# Mutational analysis of a minibinder against a Vibrionaceae peptidase

A phenylalanine on a β-strand, flanked by other hydrophobic side chains, marked the site on the target, a peptidase from Vibrionaceae. An 86-residue minibinder was mutated against it, and each mutant was compared with the incumbent, the best design so far. All structures, gains, losses and neutral effects were computed rather than measured.

Target sequence (possibly a single domain): MKIILLAVALSLTGCAQIQNYKTVDVALNTPLSTSIGGSFFSIAKTKDLPNAFGKADIYGGKVNLGHSELRYQGLTKDNQLILRYTDVTIHSDENVFTRYGNSSSTISSGYNGNIMVTHANKRDANISQLPPNTIEFLFPLNKKVLPISGYIVTIIEATPYDVKYTISQ

Starting binder: SNITIYYEFEYLEKKDGRYISNLYIKRKIEIAFDEFLYYLKRAVKKFGILKINSIQYGEPDEDFGMIYRVTVESKKKLNGRYEEEN

Computed backbone of the complex, before any changes:
Amino acid sequence: MKIILLAVALSLTGCAQIQNYKTVDVALNTPLSTSIGGSFFSIAKTKDLPNAFGKADIYGGKVNLGHSELRYQGLTKDNQLILRYTDVTIHSDENVFTRYGNSSSTISSGYNGNIMVTHANKRDANISQLPPNTIEFLFPLNKKVLPISGYIVTIIEATPYDVKYTISQ
Amino acid sequence: SNITIYYEFEYLEKKDGRYISNLYIKRKIEIAFDEFLYYLKRAVKKFGILKINSIQYGEPDEDFGMIYRVTVESKKKLNGRYEEEN
């Protein structure tokens, strides 16, 4: 019981665990359309910025982890949708110290009357983007339902020039 | 638990010093598109695939549910069925 009360109290101080997030850029369960070369959706991927304890930043900082995108490239004579899927991954070890930290100098008295200057340098985060992974594939129109990236794309209709669809979960 | 992944190559032709084949990636449990992409990347490395010419989204199969067909180019002739434990 006492350990449980302490855990609840720590939770009430706002020390949340790091979570990952996906944010789609279109309305769900709503008729949508796009033209040739246009995007069905883009999904941003993020996580909470880690603090000194490996918990979520209290200021709500986020780290970019990349995105996924699906594009309409056209329709074949055999009623196959030409779809392009791009996945971008970003590796980052960014935390509150690398984002909010500053280089600083501290001036202090030495033990024999000399002035000591202590210099603390901020570490920069290592951030790298892997090459984008782009795949183009044919999707039969008569299947209508494409599960992709944790979402469901439902094709309402397609022409050589545009496509109507919905996105659901 | 171990899940067996099947890579089945159907040789088509030799063109301009390269071999062209269809690759079918199969599993007893239906393969989701994201899982298919993972297995395709492994196949490219494992079999020395030089180029992916086309990908056909899931074709129905009596034994394996939904399978994907990939037309590929390679420096070596690829034909027959290969297994991988996962």
């Amino acid at each position: 019981m006492k350990i449980i009360l302490l855990a609840v109290a720590l939770s009430l101080t706002g020390c949340a665990q790091i979570q990952n997030y996906k944010t789609v850029d279109v309305a769900l369960n709503t008729p949508l359309s796009t033209s040739i070369g246009g995007s069905f959706f883009s999904i941003a991927k993020t996580k909470d910025l880690p603090n000194a304890f490996g918990k979520a930043d209290i200021y709500g900082g986020k780290v970019n982890l990349g995105h996924s995108e699906l594009r309409y490239q056209g329709l074949t004579k055999d009623n196959q949708l030409i779809l392009r899927y791009t996945d971008v991954t970003i590796h980052s070890d960014e935390n509150v110290f690398t984002r909010y930290g500053n280089s600083s100098s501290t001036i202090s008295s030495g033990y024999n009357g000399n002035i000591m200057v202590t210099h603390a340098n901020k570490r920069d985060a290592n951030i790298s983007q892997l090459p984008p992974n782009t795949i183009e594939f044919l999707f039969p129109l008569n299947k209508k339902v494409l599960p992709i990236s944790g979402y469901i794309v439902t094709i309402i209709e397609a022409t050589p020039y545009d496509v109507k669809y919905t996105i659901s979960q | 638990s171990n899940i067996t992944i099947y890579y089945e190559f159907e040789y088509l032709e030799k063109k301009d010093g390269r071999y062209i084949s269809n690759l079918y990636i199969k599993r007893k449990i239906e393969i989701a598109f994201d899982e298919f992409l993972y297995y395709l990347k492994r196949a490219v490395k494992k079999f020395g695939i030089l180029k992916i010419n086309s990908i056909q989204y899931g074709e129905p199969d009596e034994d394996f549910g939904m399978i994907y067909r990939v037309t590929v180019e390679s420096k070596k002739k690829l034909n027959g069925r290969y297994e991988e434990e996962n």

In the starting model, the binder's first helix and third strand met this phenylalanine, Phe137.

## 1. Tyr57 to Leu

Mutating binder Tyr57 to Leu was predicted to be strongly deleterious. From the third strand, the tyrosine had contacted target Phe137, Phe139, Lys143 and Leu146 and made a backbone hydrogen bond with Leu138. The mutant could not be placed reliably, suggesting that leucine covered too little of this surface.

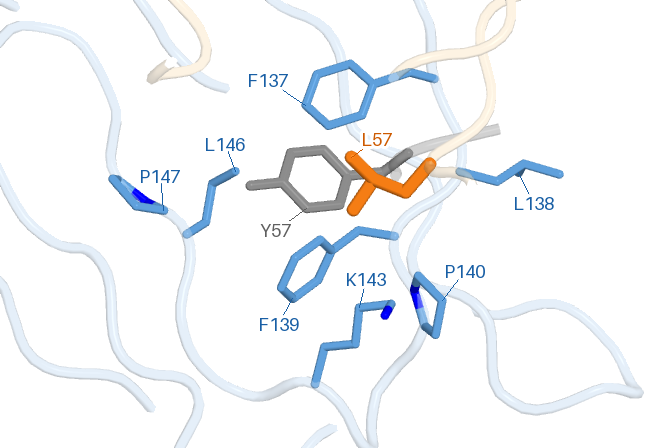
Tyr57 to Leu, with the old side chain gray, the new one orange and target residues including Phe137, Phe139 and Lys143 blue. In every panel, a dashed line is a polar contact in that particular model; only those that persist from model to model count as bonds in the text.

## 2. Gln56 to Asn

The calculation heavily disfavored Gln56 to Asn. This third-strand glutamine had hydrogen-bonded to target Gln80, and shortening it left no dependable complex. Since asparagine kept the amide, reach may have mattered.

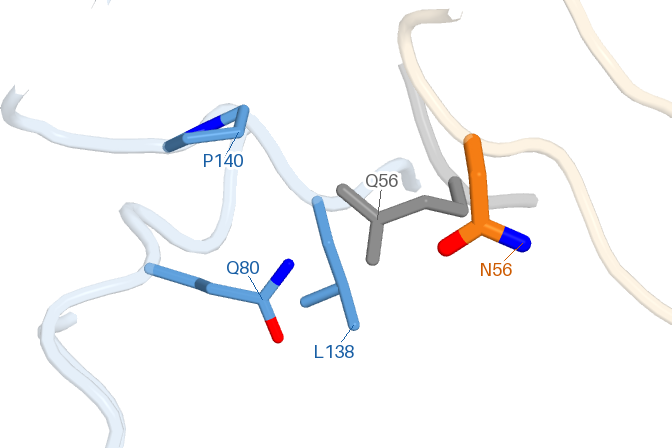
Gln56 to Asn beside target Gln80, Leu138 and Pro140.

## 3. Ala32 to Pro and Tyr68 to Trp

The mutant combining Ala32 to Pro with Tyr68 to Trp was superior by the score and became the incumbent. On the fourth strand, Trp68 reached target Phe137, where tyrosine had made no lasting contact, although binder Ile55 lost target Ile135. Neither residue at loop position 32 engaged the target steadily. The larger ring or a stiffer loop could have contributed.

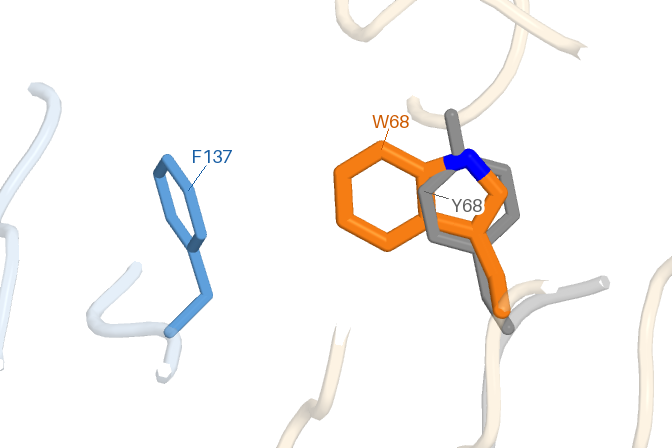
Tyr68 to Trp with target Phe137.

## 4. Phe33 to Trp and Gln56 to Lys

Together, Phe33 to Trp and Gln56 to Lys were strongly disfavored. Helical Phe33 had rested against target Tyr85, Phe137 and Ile148, while Gln56 met target Gln80 and Leu138. No credible arrangement emerged, and the effects of added bulk and positive charge could not be separated.

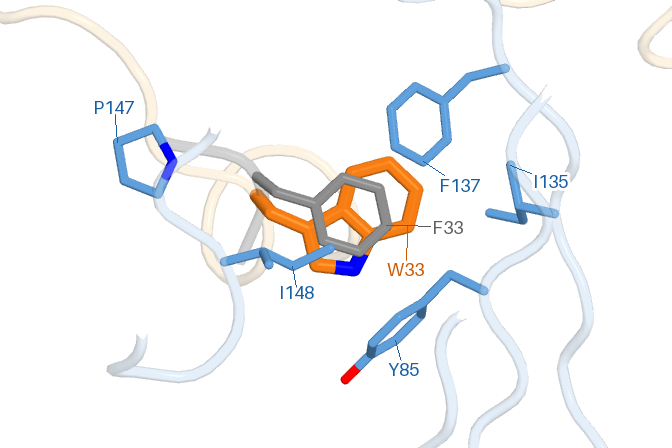
Phe33 to Trp among target Tyr85, Phe137 and Ile148.

## 5. Glu30 to Gln

Glu30 to Gln was inferior by the score. The loop glutamate had formed a salt bridge with target Lys143, and its neutral counterpart left the binder's placement uncertain, implying that the charge was useful.

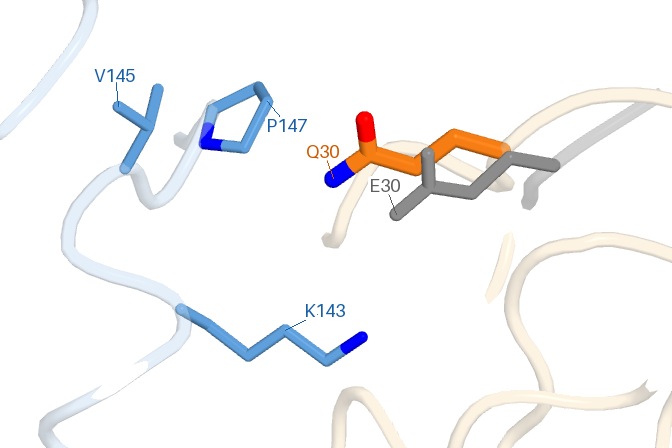
Glu30 to Gln near target Lys143, Val145 and Pro147.

## 6. Ile55 to Phe and Tyr57 to Leu

Pairing Ile55 to Phe with Tyr57 to Leu was predicted to be highly deleterious. Both original residues had hydrogen-bonded to the backbone of target Leu138, and the mutant had no reliable binding mode. Leu57 had already been damaging alone, so little could be learned about Phe55.

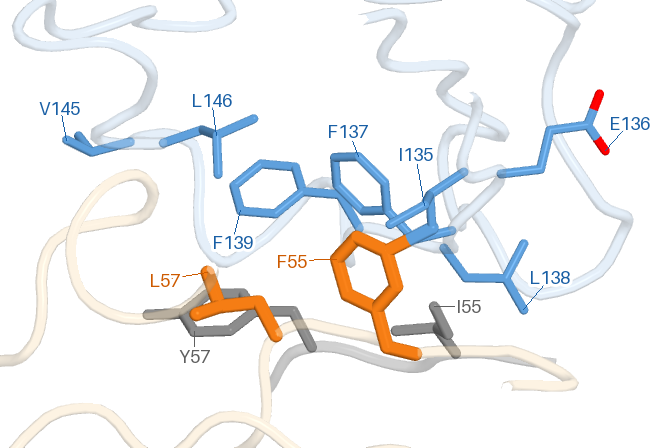
Ile55 to Phe and Tyr57 to Leu along target Ile135, Phe137, Leu138 and Phe139.

## 7. Glu30 to Asn and Gly58 to Arg

Glu30 to Asn with Gly58 to Arg gave a far inferior score. Glu30 had paired with target Lys143, while loop residue Gly58 grazed target Pro140. The complex became uncertain, perhaps because an acid was removed and a base added near the lysine.

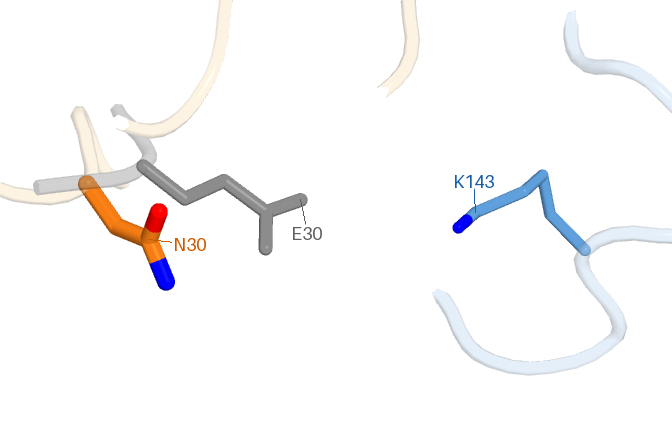
Glu30 to Asn with target Lys143.

## 8. Arg27 to Gly

Arg27 to Gly was predicted to be roughly neutral and was not retained. Neither residue at this second-strand position contacted the target persistently, although binder Ile55 regained target Ile135.

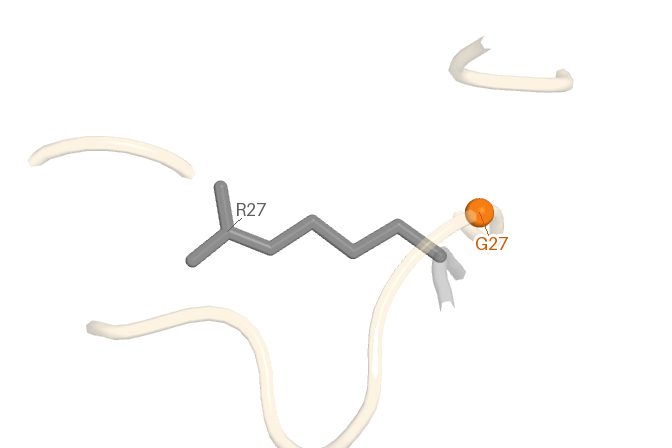
Arg27 to Gly, with no target residue close enough to draw.

## 9. Gln56 to Glu

The calculation favored Gln56 to Glu, which joined Pro32 and Trp68 in the incumbent. Glutamate lost the hydrogen bond to target Gln80 and only brushed Leu138, but binder Phe33 and Ile55 both gained contact with target Ile135. Unlike asparagine, it preserved the side chain's length, and the benefit may have come through neighboring packing.

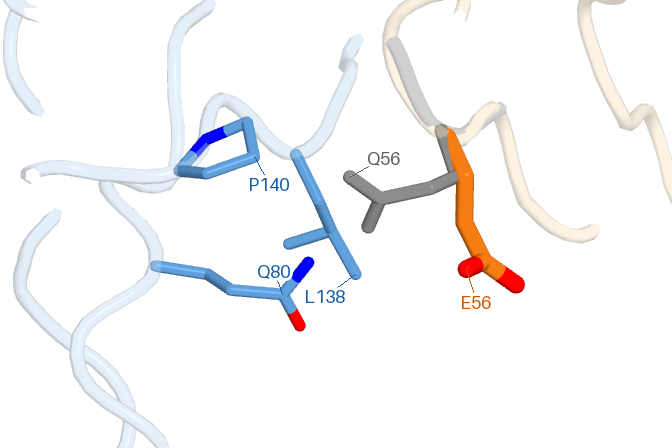
Gln56 to Glu beside target Gln80, Leu138 and Pro140.

## 10. Asp34 to Ile and Ile55 to Pro

Asp34 to Ile with Ile55 to Pro was heavily disfavored. Helical Asp34 had hydrogen-bonded to the backbone of target Ser149, and Ile55 to that of target Leu138. Isoleucine lacks a polar side chain and proline an amide hydrogen, so either could explain why no trustworthy complex resulted.

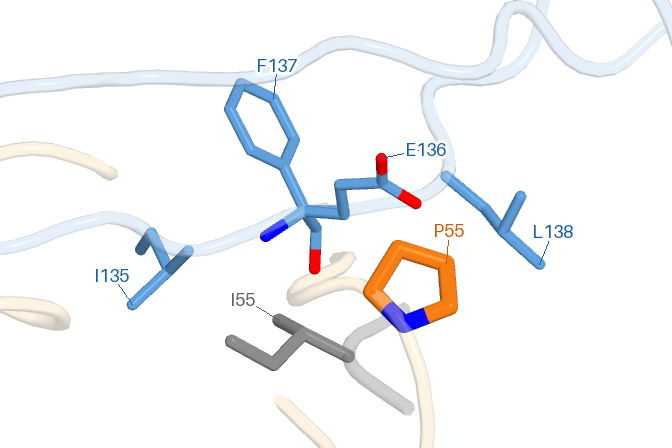
Ile55 to Pro, overlaid on the earlier pose, with target Ile135, Phe137 and Leu138.

## 11. Phe33 to Asn and Ile55 to Arg

A strongly deleterious effect was predicted for Phe33 to Asn with Ile55 to Arg. Both original side chains had covered target Ile135 and Phe137. The mutant found no convincing position, plausibly because polar groups are costly to bury against hydrophobic ones.

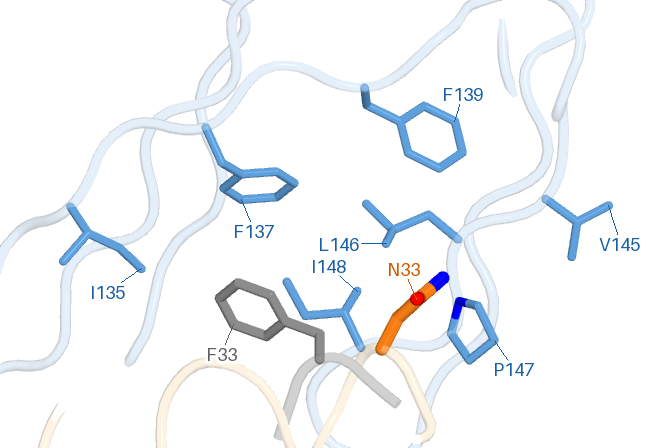
Phe33 to Asn, overlaid on the earlier pose, with target Ile135, Phe137 and Ile148.

## 12. Phe33 to Trp and Lys41 to His

Phe33 to Trp with Lys41 to His was far inferior by the score. Trp33 kept target Tyr85, Phe137 and Ile148 but lost Ile135, and helical position 41 gave up a marginal contact with target Asn133. The binder shifted and its Asp34 lost the bond to target Ser149, possibly because the indole was too large.

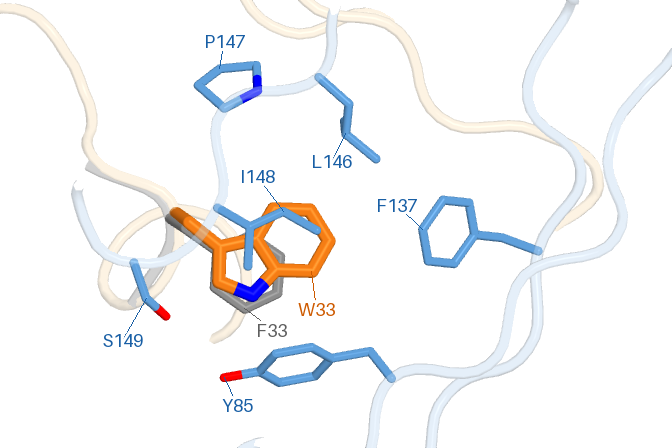
Phe33 to Trp near target Tyr85, Phe137 and Ile148, with the old binder overlaid on the new pose.

## 13. Phe33 to Met

On its own, Phe33 to Met was strongly disfavored. Methionine kept the same packing partners and added a backbone hydrogen bond with target Pro147, but the binder moved and its Tyr57 left target Lys143. A rigid, flat ring may have fitted better than a flexible chain.

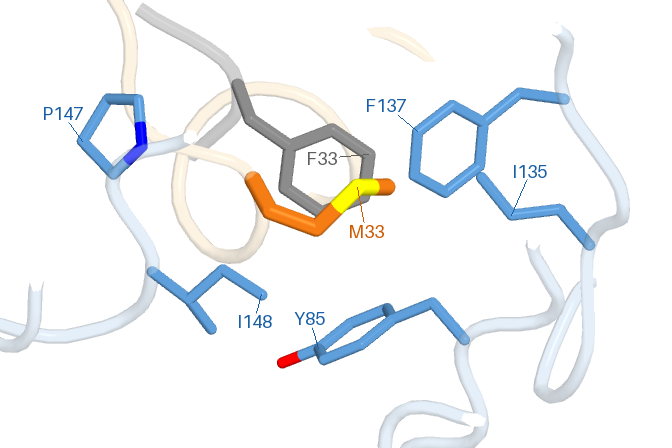
Phe33 to Met among target Tyr85, Ile135, Phe137, Pro147 and Ile148.

## 14. Arg81 to Lys

Binder Arg81 to Lys was predicted to be highly deleterious. Neither residue on this fifth strand engaged the target steadily. Binder Glu56 gained packing against target Leu138 and binder Tyr57 lost target Phe137, but these changes did not explain so large an effect.

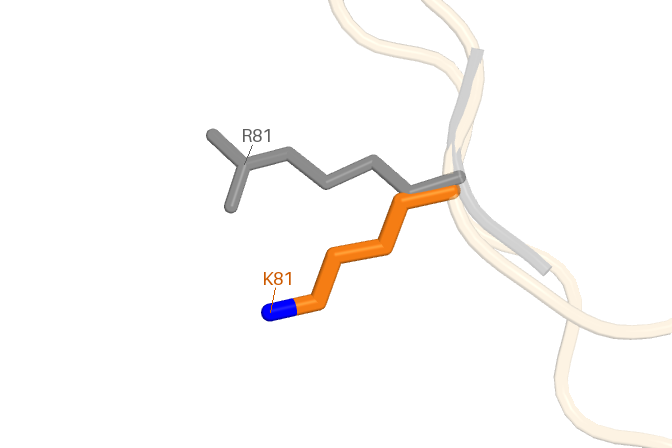
Arg81 to Lys, with the old binder overlaid on the new pose and no target residue nearby.

## 15. Asp34 to Met

The calculation disfavored Asp34 to Met. Methionine lay against target Ser149 but could not reproduce aspartate's hydrogen bond to its backbone, which was apparently the more valuable interaction.

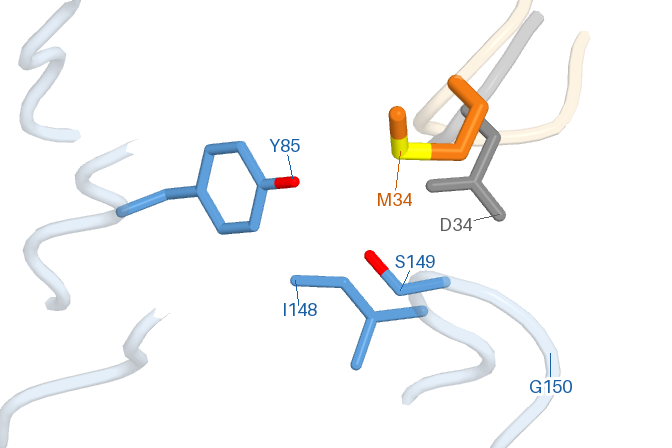
Asp34 to Met near target Tyr85, Ile148 and Ser149.

## 16. Phe33 to Met and Asp34 to Asn

Phe33 to Met with Asp34 to Asn scored as greatly inferior. Position 33 lost target Ile135, and Asn34 only skimmed target Tyr85 and Asp87 instead of bonding to Ser149. The displaced helix made other contacts with target Asn133 and Ile135, evidently without compensating.

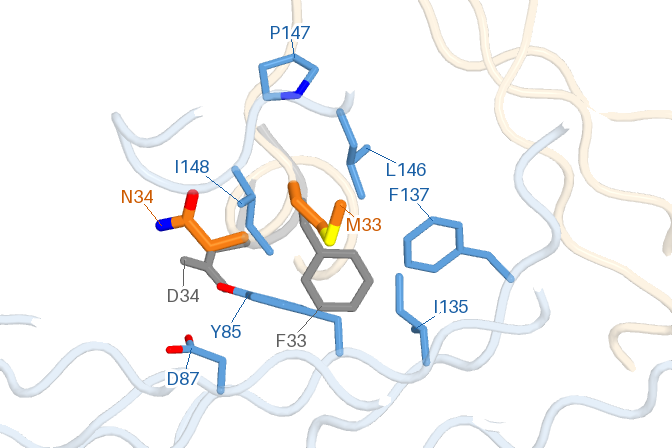
Phe33 to Met and Asp34 to Asn near target Tyr85, Asp87 and Phe137, with the old binder overlaid on the new pose.

## 17. Ile25 to Val

Ile25 to Val was predicted to be strongly beneficial and was retained. This second-strand position had no stable target contact before or after, yet the binder shifted. Its Glu30 re-formed the salt bridge with target Lys143 and, along with binder Pro32, met target Pro147, while binder Tyr57 released target Phe137, Phe139 and Leu146. The smaller side chain may have acted through the binder's internal packing.

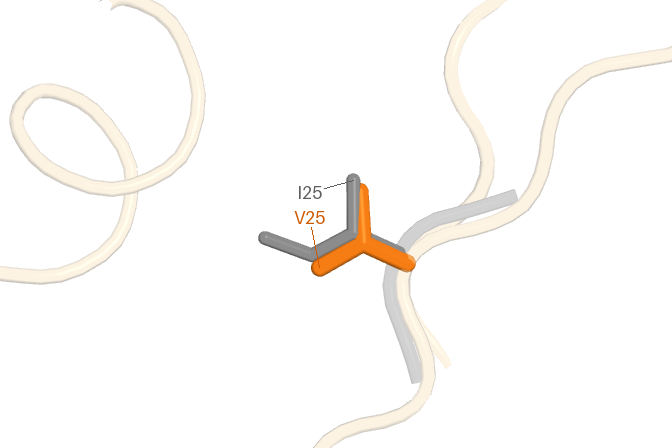
Ile25 to Val, with the old binder overlaid on the new pose and no target residue nearby.

## The final design and the preferences of the site

The best design carried Ile25 to Val, Ala32 to Pro, Gln56 to Glu and Tyr68 to Trp. It was far superior to the start by the score, with a confidently predicted interface.

Final binder: SNITIYYEFEYLEKKDGRYISNLYVKRKIEIPFDEFLYYLKRAVKKFGILKINSIEYGEPDEDFGMIWRVTVESKKKLNGRYEEEN

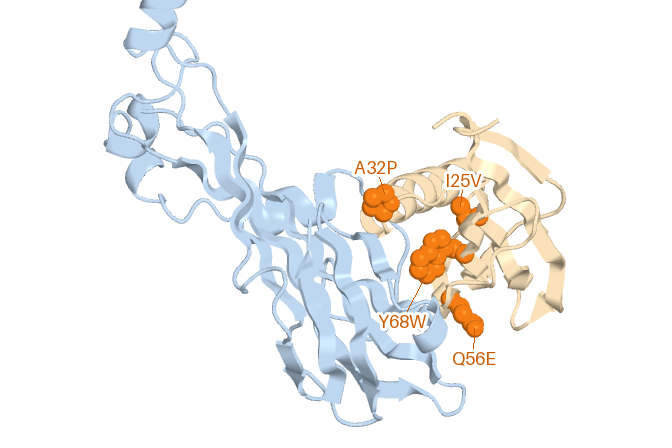
The final complex, with the target pale blue, the binder pale orange and side chains that differ from the start as orange spheres.

The predictions favored a binder strand paired with the backbone of target Leu138 through Ile55 and Tyr57. They also favored hydrophobic cover for target Tyr85, Ile135, Phe137 and Ile148, supplied by binder Phe33, Leu37, Ile55 and Trp68, although Trp68 was never tested apart from Pro32. Aromatic rings were preferred over methionine at position 33 and leucine at 57.

At the rim, the calculation favored three binder acids: Glu30 facing target Lys143, Asp34 bonding to the backbone of target Ser149, and Glu56, which bonded to target Gln80 in the final model. Away from the interface, it preferred binder Val25 and Arg81. It disfavored neutralizing positions 30 or 34 and shortening 56. On the weaker evidence of double mutants, it also disfavored tryptophan at 33, polar residues at 33 and 55, and proline in the pairing strand.